Antibody Fv mutations against a helix-turn-helix type 11 domain-containing protein

Target sequence: MRISKSFSVLCSYGMISNLKLSSTDIRIYLYLKFRWQFFHSKGSEFCESTTTISEEVGVSERTVRRSMGKLEELGYLEVVNRPGKTSLYITKDEVAIK

Starting Fv: VH: QVQLQESGPGLVKPSETLSLTCTVSGFPISKADWHWVRQAPGKGLEWLGVIDTALGIDYNTPFTSRLTISVDTSKNQFSLKLSSVTAADTAVYYCAREQSDILDHWGQGTLVTVSS VL: EIVLTQSPDFQSVTPKEKVTITCRASQSVADKLHWYQQKPDQSPKLLIKHANQLESGIPSRFSGSGSGTDFTLTINSLEAEDAATYYCQQNLSEISTFGQGTKLEIK

Here is the predicted structure of the unmutated complex.
Amino acid sequence: MRISKSFSVLCSYGMISNLKLSSTDIRIYLYLKFRWQFFHSKGSEFCESTTTISEEVGVSERTVRRSMGKLEELGYLEVVNRPGKTSLYITKDEVAIK
Amino acid sequence: QVQLQESGPGLVKPSETLSLTCTVSGFPISKADWHWVRQAPGKGLEWLGVIDTALGIDYNTPFTSRLTISVDTSKNQFSLKLSSVTAADTAVYYCAREQSDILDHWGQGTLVTVSS
Amino acid sequence: EIVLTQSPDFQSVTPKEKVTITCRASQSVADKLHWYQQKPDQSPKLLIKHANQLESGIPSRFSGSGSGTDFTLTINSLEAEDAATYYCQQNLSEISTFGQGTKLEIK
Repeated sequence: MRISKSFSVLCSYGMISNLKLSSTDIRIYLYLKFRWQFFHSKGSEFCESTTTISEEVGVSERTVRRSMGKLEELGYLEVVNRPGKTSLYITKDEVAIK
Repeated sequence: QVQLQESGPGLVKPSETLSLTCTVSGFPISKADWHWVRQAPGKGLEWLGVIDTALGIDYNTPFTSRLTISVDTSKNQFSLKLSSVTAADTAVYYCAREQSDILDHWGQGTLVTVSS
Repeated sequence: EIVLTQSPDFQSVTPKEKVTITCRASQSVADKLHWYQQKPDQSPKLLIKHANQLESGIPSRFSGSGSGTDFTLTINSLEAEDAATYYCQQNLSEISTFGQGTKLEIK
């Protein structure tokens, strides 16, 4: 993380107003979006353990799994499972019409 | 240094509500997931439910209509209420801390007997 | 619901012998399978976490193996203090479950 400059991420009005999302869900989403944008800007894939997400956001791993499952179900997150490797995370700004 | 202690009435009448509290010392309750597990005399462990750091709750299926788990952050306690009890609810009740998917600390357990 | 079936239910064993306890899950639990020891009138104590990781302070004669659906707890040289009931637990699903338990007694 660069100390000399604050990074920001955009959160859509649709996400903020989505009554199915908790404040914790939104915090986890924004954390993942920031990390994804950072790695993508360097031409790298983004993956991270639930342990690291838990430590950085300040919630338990069970909470992380619950929130990520909800984000995935609602279309804000895509999880790409790789056999023997940490899953890739891809954040989506726009929710698919359900 | 983490210690968990169950407390509550040891005797509950049928059809009434069983109410237990787990007091946590040495660790802030807001930073872990907290479980209730019970064990009927001579039987195995039965998982009841969990409350997570974002106050999400999962209950074991047979208990969804009767079981309530809650937390009081100011007292560093979490609680169990089981309504409409019968003799089948007689058990030792344990509280436990979850970190990284494991129940690494358990209370001593408290026996609750359901009897007239 | 993920059902965990342990085998055997009960075993009487001689000290110094190798003991093997199995746990089979009705569907994959990956490595989210943990083992606990419970002595009479005591709370369960964590032995093995994440299928094969020995908890701090647990003797090295205990080991765990397996992934997915088939798991094994091994005690390589049984000690008298190992007489207890052993439980496997899965904590992958939203609803966690325990195996029915395996009671070990000393001959």

The site on the target, a helix-turn-helix type 11 domain-containing protein, runs from loop residues Gly58, Val59 and Ser60 into a helix bearing Glu61, Arg62, Thr63, Arg65 and Arg66, with helical Thr24 nearby. It is rich in arginines and hydroxyl groups, which the starting Fv meets mainly with acidic heavy-chain side chains. Numbering is sequential along each chain and follows no antibody scheme. Every structure and effect described here comes from computational prediction, not measurement.

Each mutant is made from and compared with the current lead, initially the starting Fv.

1. Heavy-chain Asp52Gln changes a CDR-H2 residue that rests against target Arg62 and Thr63, hydrogen-bonds to Thr63 and forms a salt bridge with Arg66. Predicted affinity is much lower, and the lead is unchanged. No reliable bound arrangement emerges. Glutamine is neutral and longer, so it probably loses the ion pair and strains the fit.

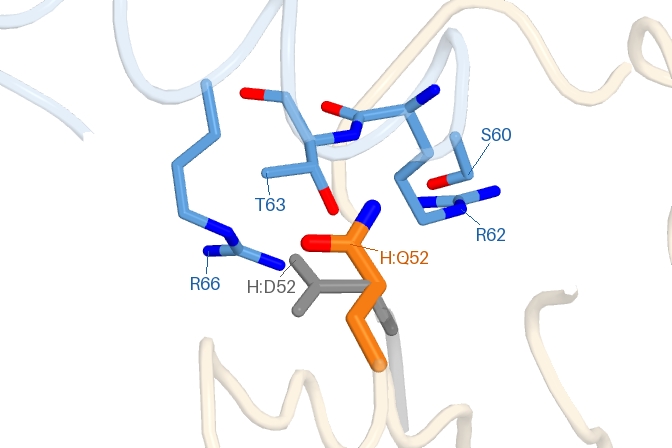
Heavy-chain Asp52Gln is overlaid on the lead's pose, with the old side chain gray, the new one orange, and target Ser60, Arg62, Thr63 and Arg66 blue. Each close-up shows one of several predicted models, with close polar atoms joined by dashes; some don't hold up in repeat predictions, and the text doesn't count them.

2. Heavy-chain Asp33Asn neutralizes a CDR-H1 residue that hydrogen-bonds to target Ser60 and lies against Arg62, pairing with its charge. The mutation is predicted to be neutral and is not kept. Asparagine retains the Ser60 bond but loses the Arg62 contacts. Heavy-chain Asp52 loses its packing and heavy-chain Thr53 its backbone bond to target Thr63, while light-chain Asn91 gains a backbone bond to target Arg65. These shifts may roughly cancel.

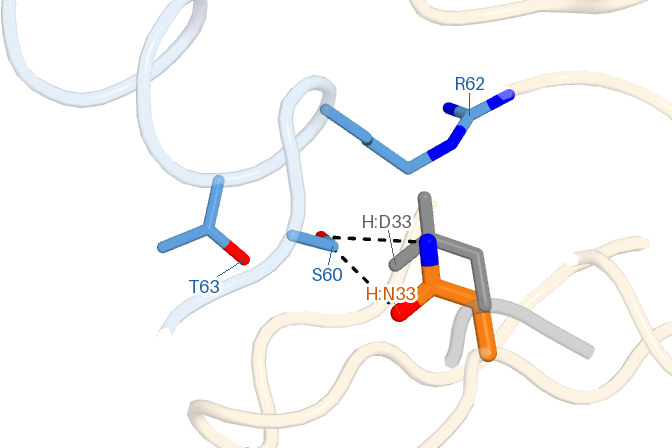
Heavy-chain Asp33Asn is shown with target Ser60, Arg62 and Thr63.

3. Heavy-chain Ser100Gly removes a CDR-H3 side chain with no consistent target contact. Predicted affinity is about the same, so serine stays. Glycine makes no steady contact either, suggesting that the hydroxyl contributes little.

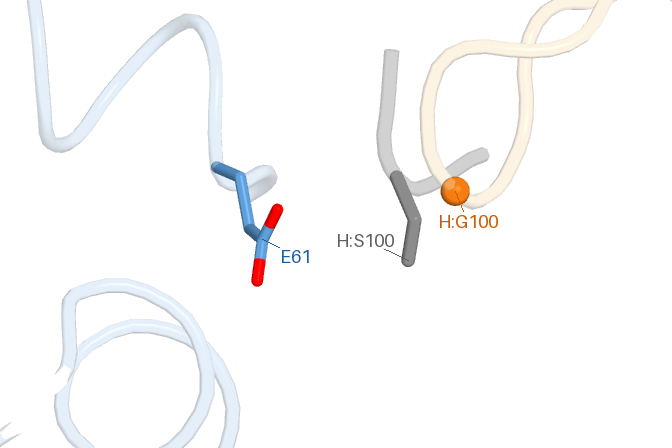
Heavy-chain Ser100Gly is shown near target Glu61.

4. Heavy-chain Ile57Tyr puts an aromatic ring at a CDR-H2 position that only grazes target Arg66. The predicted effect is negative, and the mutant is dropped. It cannot be placed confidently on the target, and so slight an original contact does not explain the loss.

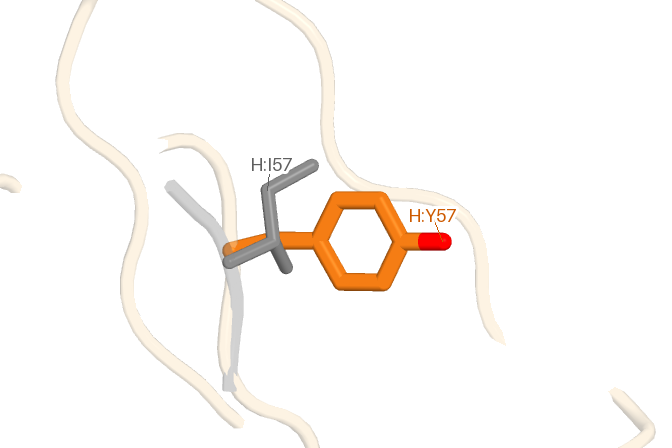
Heavy-chain Ile57Tyr is overlaid on the lead's pose, with no target residue close enough to draw.

5. Heavy-chain Asp52Asn swaps the carboxylate facing target Thr63 and Arg66 for an amide of similar size. This mutant is predicted to bind more weakly and is set aside. Its binding geometry is uncertain, but with shape nearly preserved, the missing charge is the likeliest cause.

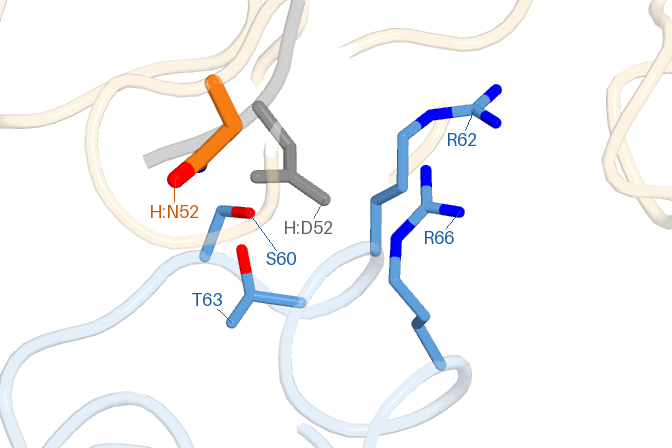
Heavy-chain Asp52Asn is overlaid on the lead's pose beside target Ser60, Arg62, Thr63 and Arg66.

6. Heavy-chain Asp52Arg reverses the charge of the same residue, next to target Arg62 and Arg66. The change is computed to be unfavorable, so aspartate remains. There is no dependable structure to inspect, though a long cation would presumably be repelled by those arginines.

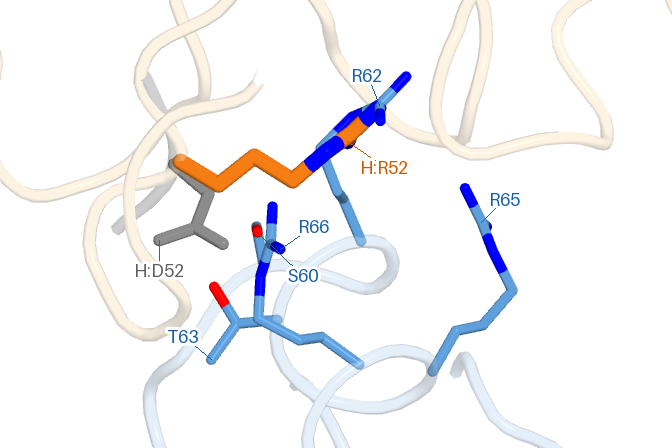
Heavy-chain Asp52Arg is overlaid on the lead's pose among target Ser60, Arg62, Thr63, Arg65 and Arg66.

7. Heavy-chain Asp33Gln places a longer, neutral side chain where aspartate meets target Ser60 and Arg62. It is predicted to be strongly deleterious and is discarded. Its contacts cannot be assigned with confidence. Since neutral asparagine is tolerated here, the extra methylene is a more likely culprit than the lost charge.

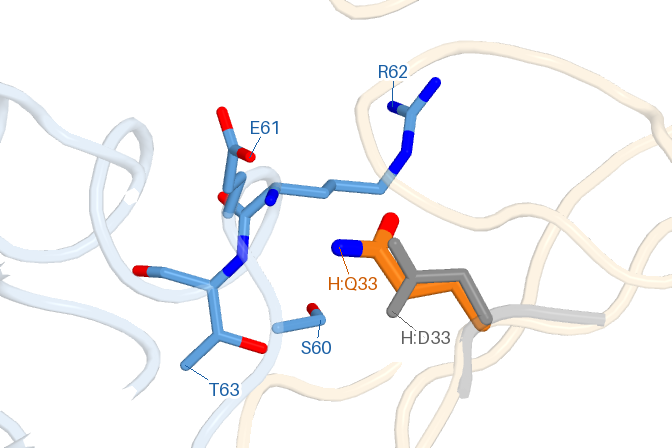
Heavy-chain Asp33Gln is overlaid on the lead's pose with target Ser60, Glu61, Arg62 and Thr63.

8. Heavy-chain Asp58Gln replaces a CDR-H2 residue that forms salt bridges with target Arg62 and Arg66. Predicted affinity is higher, and this becomes the current lead. Glutamine has no persistent target contact, so the contacts do not account for the gain. One possibility is that it eases repulsion among the clustered acidic residues of the Fv.

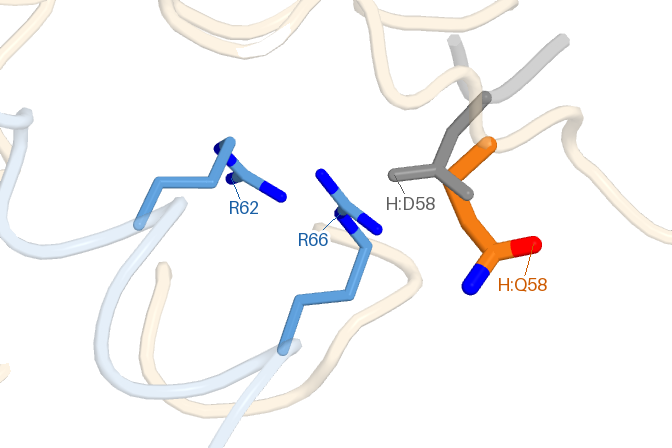
Heavy-chain Asp58Gln is shown with target Arg62 and Arg66.

9. Heavy-chain Asp33Gln is now made in the new lead, where the aspartate still bonds to target Ser60 and touches Arg62, but without the salt bridge. The predicted effect is strongly negative, and the lead stands. Again no convincing complex results, consistent with a position sensitive to side-chain length.

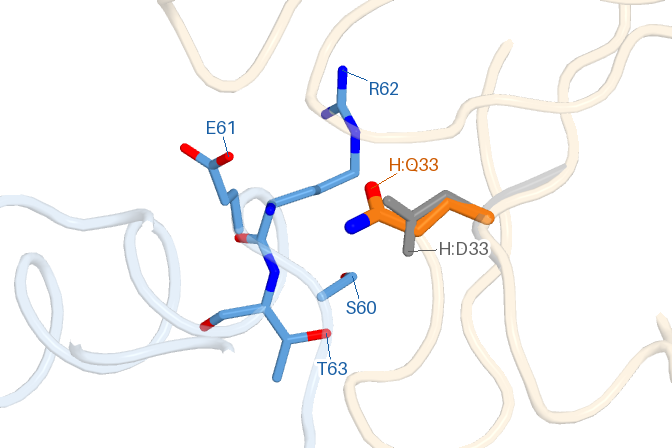
Heavy-chain Asp33Gln is overlaid on the new lead's pose with target Ser60, Glu61, Arg62 and Thr63.

10. Heavy-chain Ser100Ala + Asp101Glu alters adjacent CDR-H3 residues. In this lead the serine brushes target Glu61, while the aspartate pairs with target Arg65 and sits near the like charge of Glu61. The mutant is predicted to bind far more weakly, and neither mutation is kept. Its placement is unresolved. A longer acid might miss Arg65 or crowd Glu61, but the two mutations' effects cannot be separated.

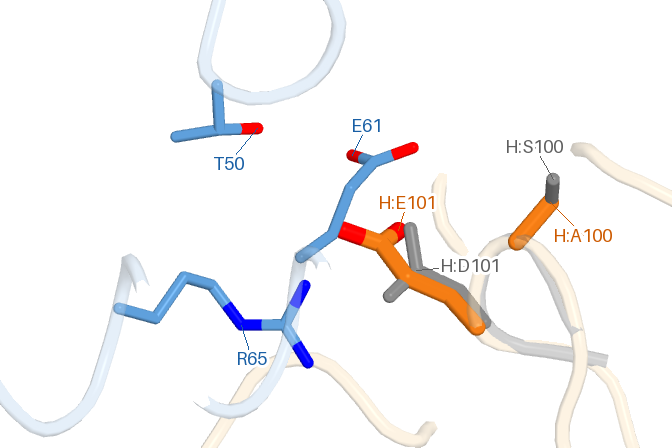
Heavy-chain Ser100Ala + Asp101Glu is overlaid on the lead's pose near target Thr50, Glu61 and Arg65.

11. Heavy-chain Gly56Tyr + Glu98Gln changes a CDR-H2 glycine at the fringe of target Arg66 and a CDR-H3 glutamate salt-bridged to target Arg62. The pair is computed to be unfavorable and is not carried forward. No trustworthy binding mode is found. Bulk in place of a flexible glycine, loss of the charge, or both could be responsible.

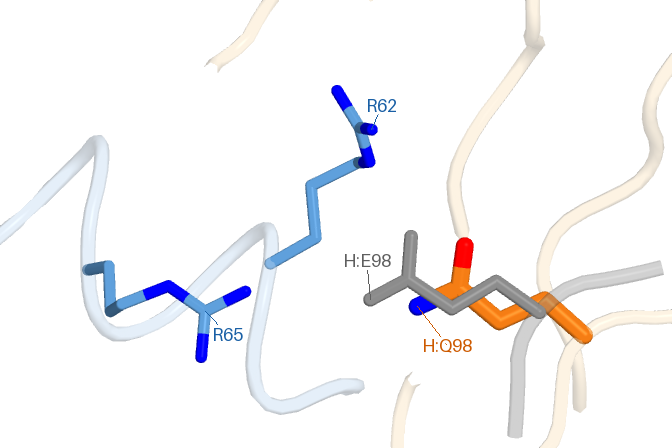
Heavy-chain Glu98Gln is shown with target Arg62 and Arg65.

12. Heavy-chain Asp52Glu lengthens the acid that contacts target Arg62, Thr63 and Arg66. Predicted affinity is much lower, leaving the lead as it is. The new contacts are uncertain, but charge alone is evidently insufficient. Together with the other substitutions here, this suggests that both aspartate's charge and its short reach matter.

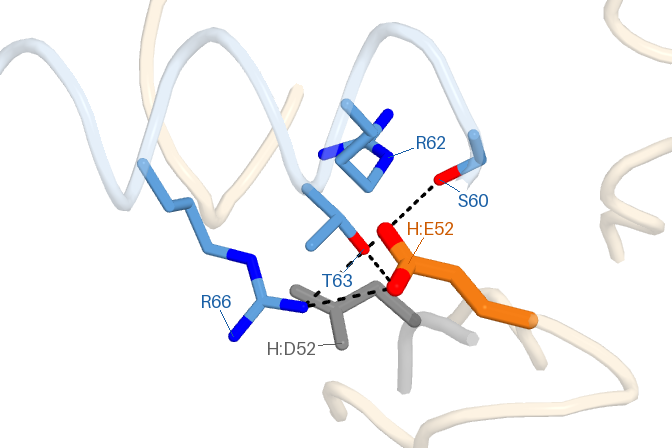
Heavy-chain Asp52Glu is shown with target Ser60, Arg62, Thr63 and Arg66.

13. Light-chain Asn91Leu replaces a CDR-L3 residue that hydrogen-bonds to target Arg62 and, through a backbone bond, to Arg65. The mutation is predicted to be deleterious, so asparagine is retained. The modelled complex is too uncertain to read, but leucine's side chain cannot hydrogen-bond and probably deprives Arg62 of a polar partner.

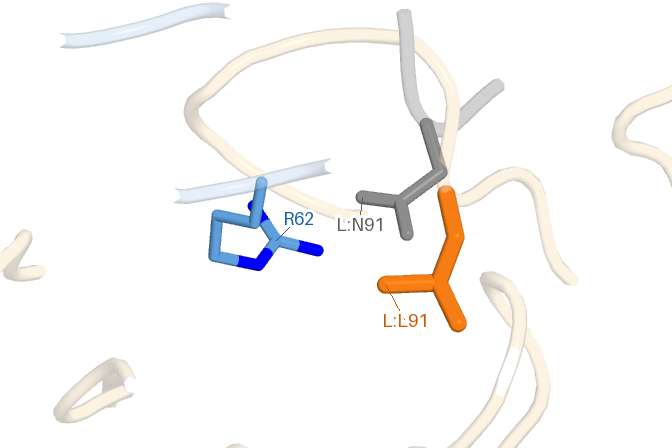
Light-chain Asn91Leu is shown with target Arg62.

14. Heavy-chain Thr53Asp changes a CDR-H2 residue that sits against target Ser60 and hydrogen-bonds to its backbone and side chain, as well as to target Thr63. The mutant is predicted to bind more tightly and becomes the current lead. Aspartate preserves this network, apart from a backbone bond to Thr63, and adds packing against target Val59. Heavy-chain Ala54 also regains contact with Thr63. A carboxylate plausibly suits this spot because it can accept bonds from hydroxyls and a backbone amide near the start of a helix.

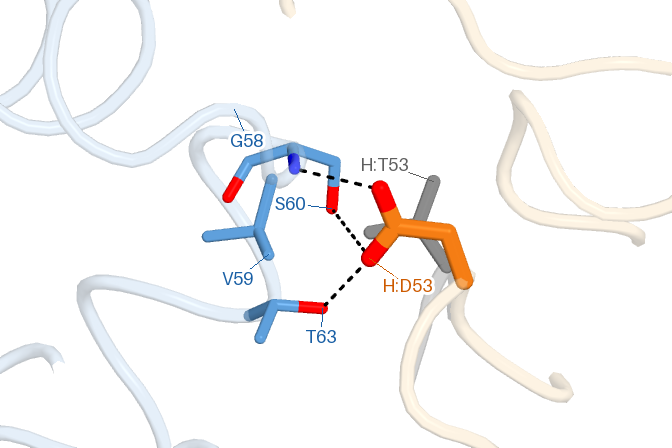
Heavy-chain Thr53Asp is shown with target Gly58, Val59, Ser60 and Thr63.

15. Heavy-chain Gln58Asp + light-chain Glu94Pro reverts the glutamine, which has no steady contact, and replaces a CDR-L3 glutamate that makes a backbone hydrogen bond to target Arg62. The predicted effect is positive, and both mutations enter the current lead. The aspartate recovers its salt bridges to target Arg62 and Arg66, and proline keeps the backbone bond. Proline may stiffen the loop, or removing the glutamate may make the returning acid easier to accommodate. Neither mutation is tested alone in this background, so the credit goes to the pair.

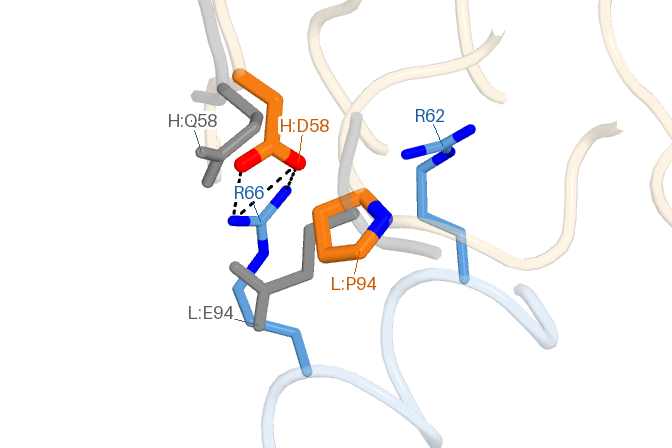
Heavy-chain Gln58Asp + light-chain Glu94Pro is shown with target Arg62 and Arg66.

16. Heavy-chain Glu98Asp shortens the CDR-H3 acid that pairs with target Arg62. The change is computed to be favorable and joins the current lead. Aspartate only just reaches Arg62, so the salt bridge disappears, while light-chain Leu92 now settles against target Arg65. The shorter side chain may let the interface seat better while keeping negative charge nearby.

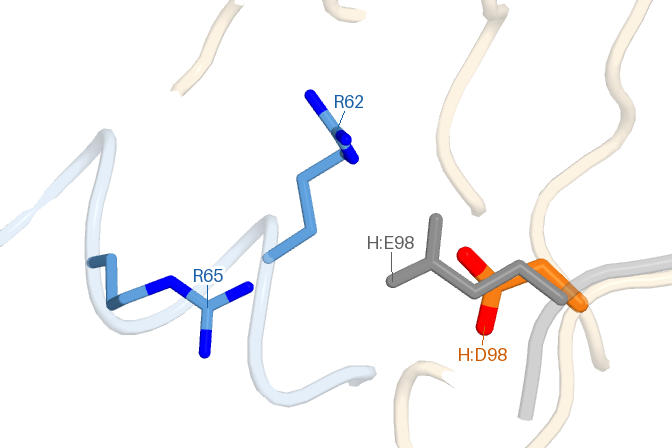
Heavy-chain Glu98Asp is shown with target Arg62 and Arg65.

17. Heavy-chain His35Trp enlarges a CDR-H1 residue in marginal contact with target Arg62. Predicted affinity is lower, and histidine stays. Tryptophan engages Arg62 no more closely, but contacts shift elsewhere. Light-chain Ser93 now touches Arg62 and hydrogen-bonds to target Arg65, whereas light-chain Asn91 and Leu92 lose their hold on Arg65. The bulky ring may disturb how the light chain sits, at a cost that outweighs the new contacts and the separation of light-chain Lys32 from the like charge of Arg65.

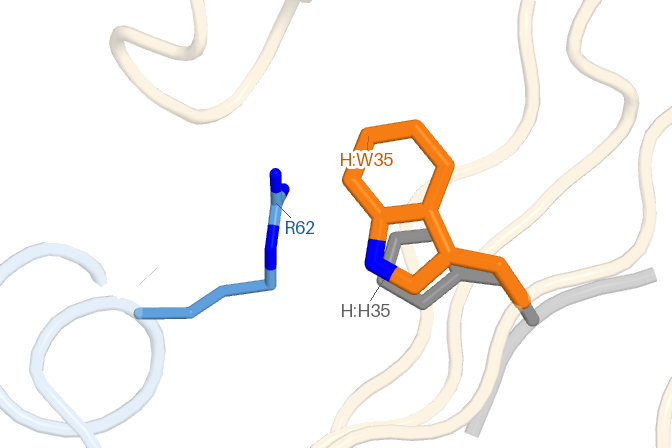
Heavy-chain His35Trp is shown with target Arg62.

The best design overall is mutant 16: VH: QVQLQESGPGLVKPSETLSLTCTVSGFPISKADWHWVRQAPGKGLEWLGVIDDALGIDYNTPFTSRLTISVDTSKNQFSLKLSSVTAADTAVYYCARDQSDILDHWGQGTLVTVSS VL: EIVLTQSPDFQSVTPKEKVTITCRASQSVADKLHWYQQKPDQSPKLLIKHANQLESGIPSRFSGSGSGTDFTLTINSLEAEDAATYYCQQNLSPISTFGQGTKLEIK

It differs from the start by heavy-chain Thr53Asp + Glu98Asp and light-chain Glu94Pro, with heavy-chain position 58 back at aspartate. Its predicted affinity is much higher than that of the starting Fv, although confidence in the modelled interface is only moderate.

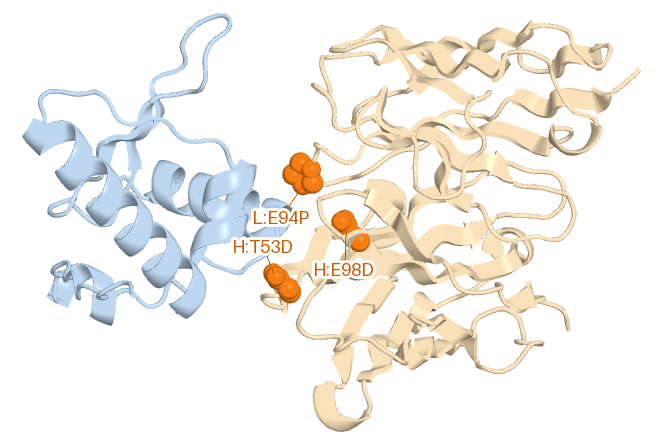
The whole final complex is shown with the target pale blue, the Fv pale orange and the side chains that differ from the start as orange spheres.

For this target, the predictions favor short acidic and polar side chains arranged around Ser60, Thr63 and the arginines of the helix. Heavy-chain CDR-H2 carries much of the interface: Asp52 meets target Thr63 and Arg66, Asp53 bonds to target Ser60 and Thr63, and heavy-chain Val50 and Ala54 supply small nonpolar contacts. Heavy-chain position 33 accepts aspartate or asparagine opposite target Ser60, position 98 prefers aspartate to glutamate, and Asp101 pairs with target Arg65. On the light chain, the predictions favor polar Asn91 against target Arg62, and Pro94 in combination with heavy-chain Asp58.

They disfavor longer side chains at heavy-chain 33 and 52, loss or reversal of the charge at 52, large aromatics at heavy-chain 35 and 57, and leucine at light-chain 91. Salt bridges alone are a poor guide, since predicted affinity can rise when one is lost. The reach and placement of each acid appear to matter as much as its charge.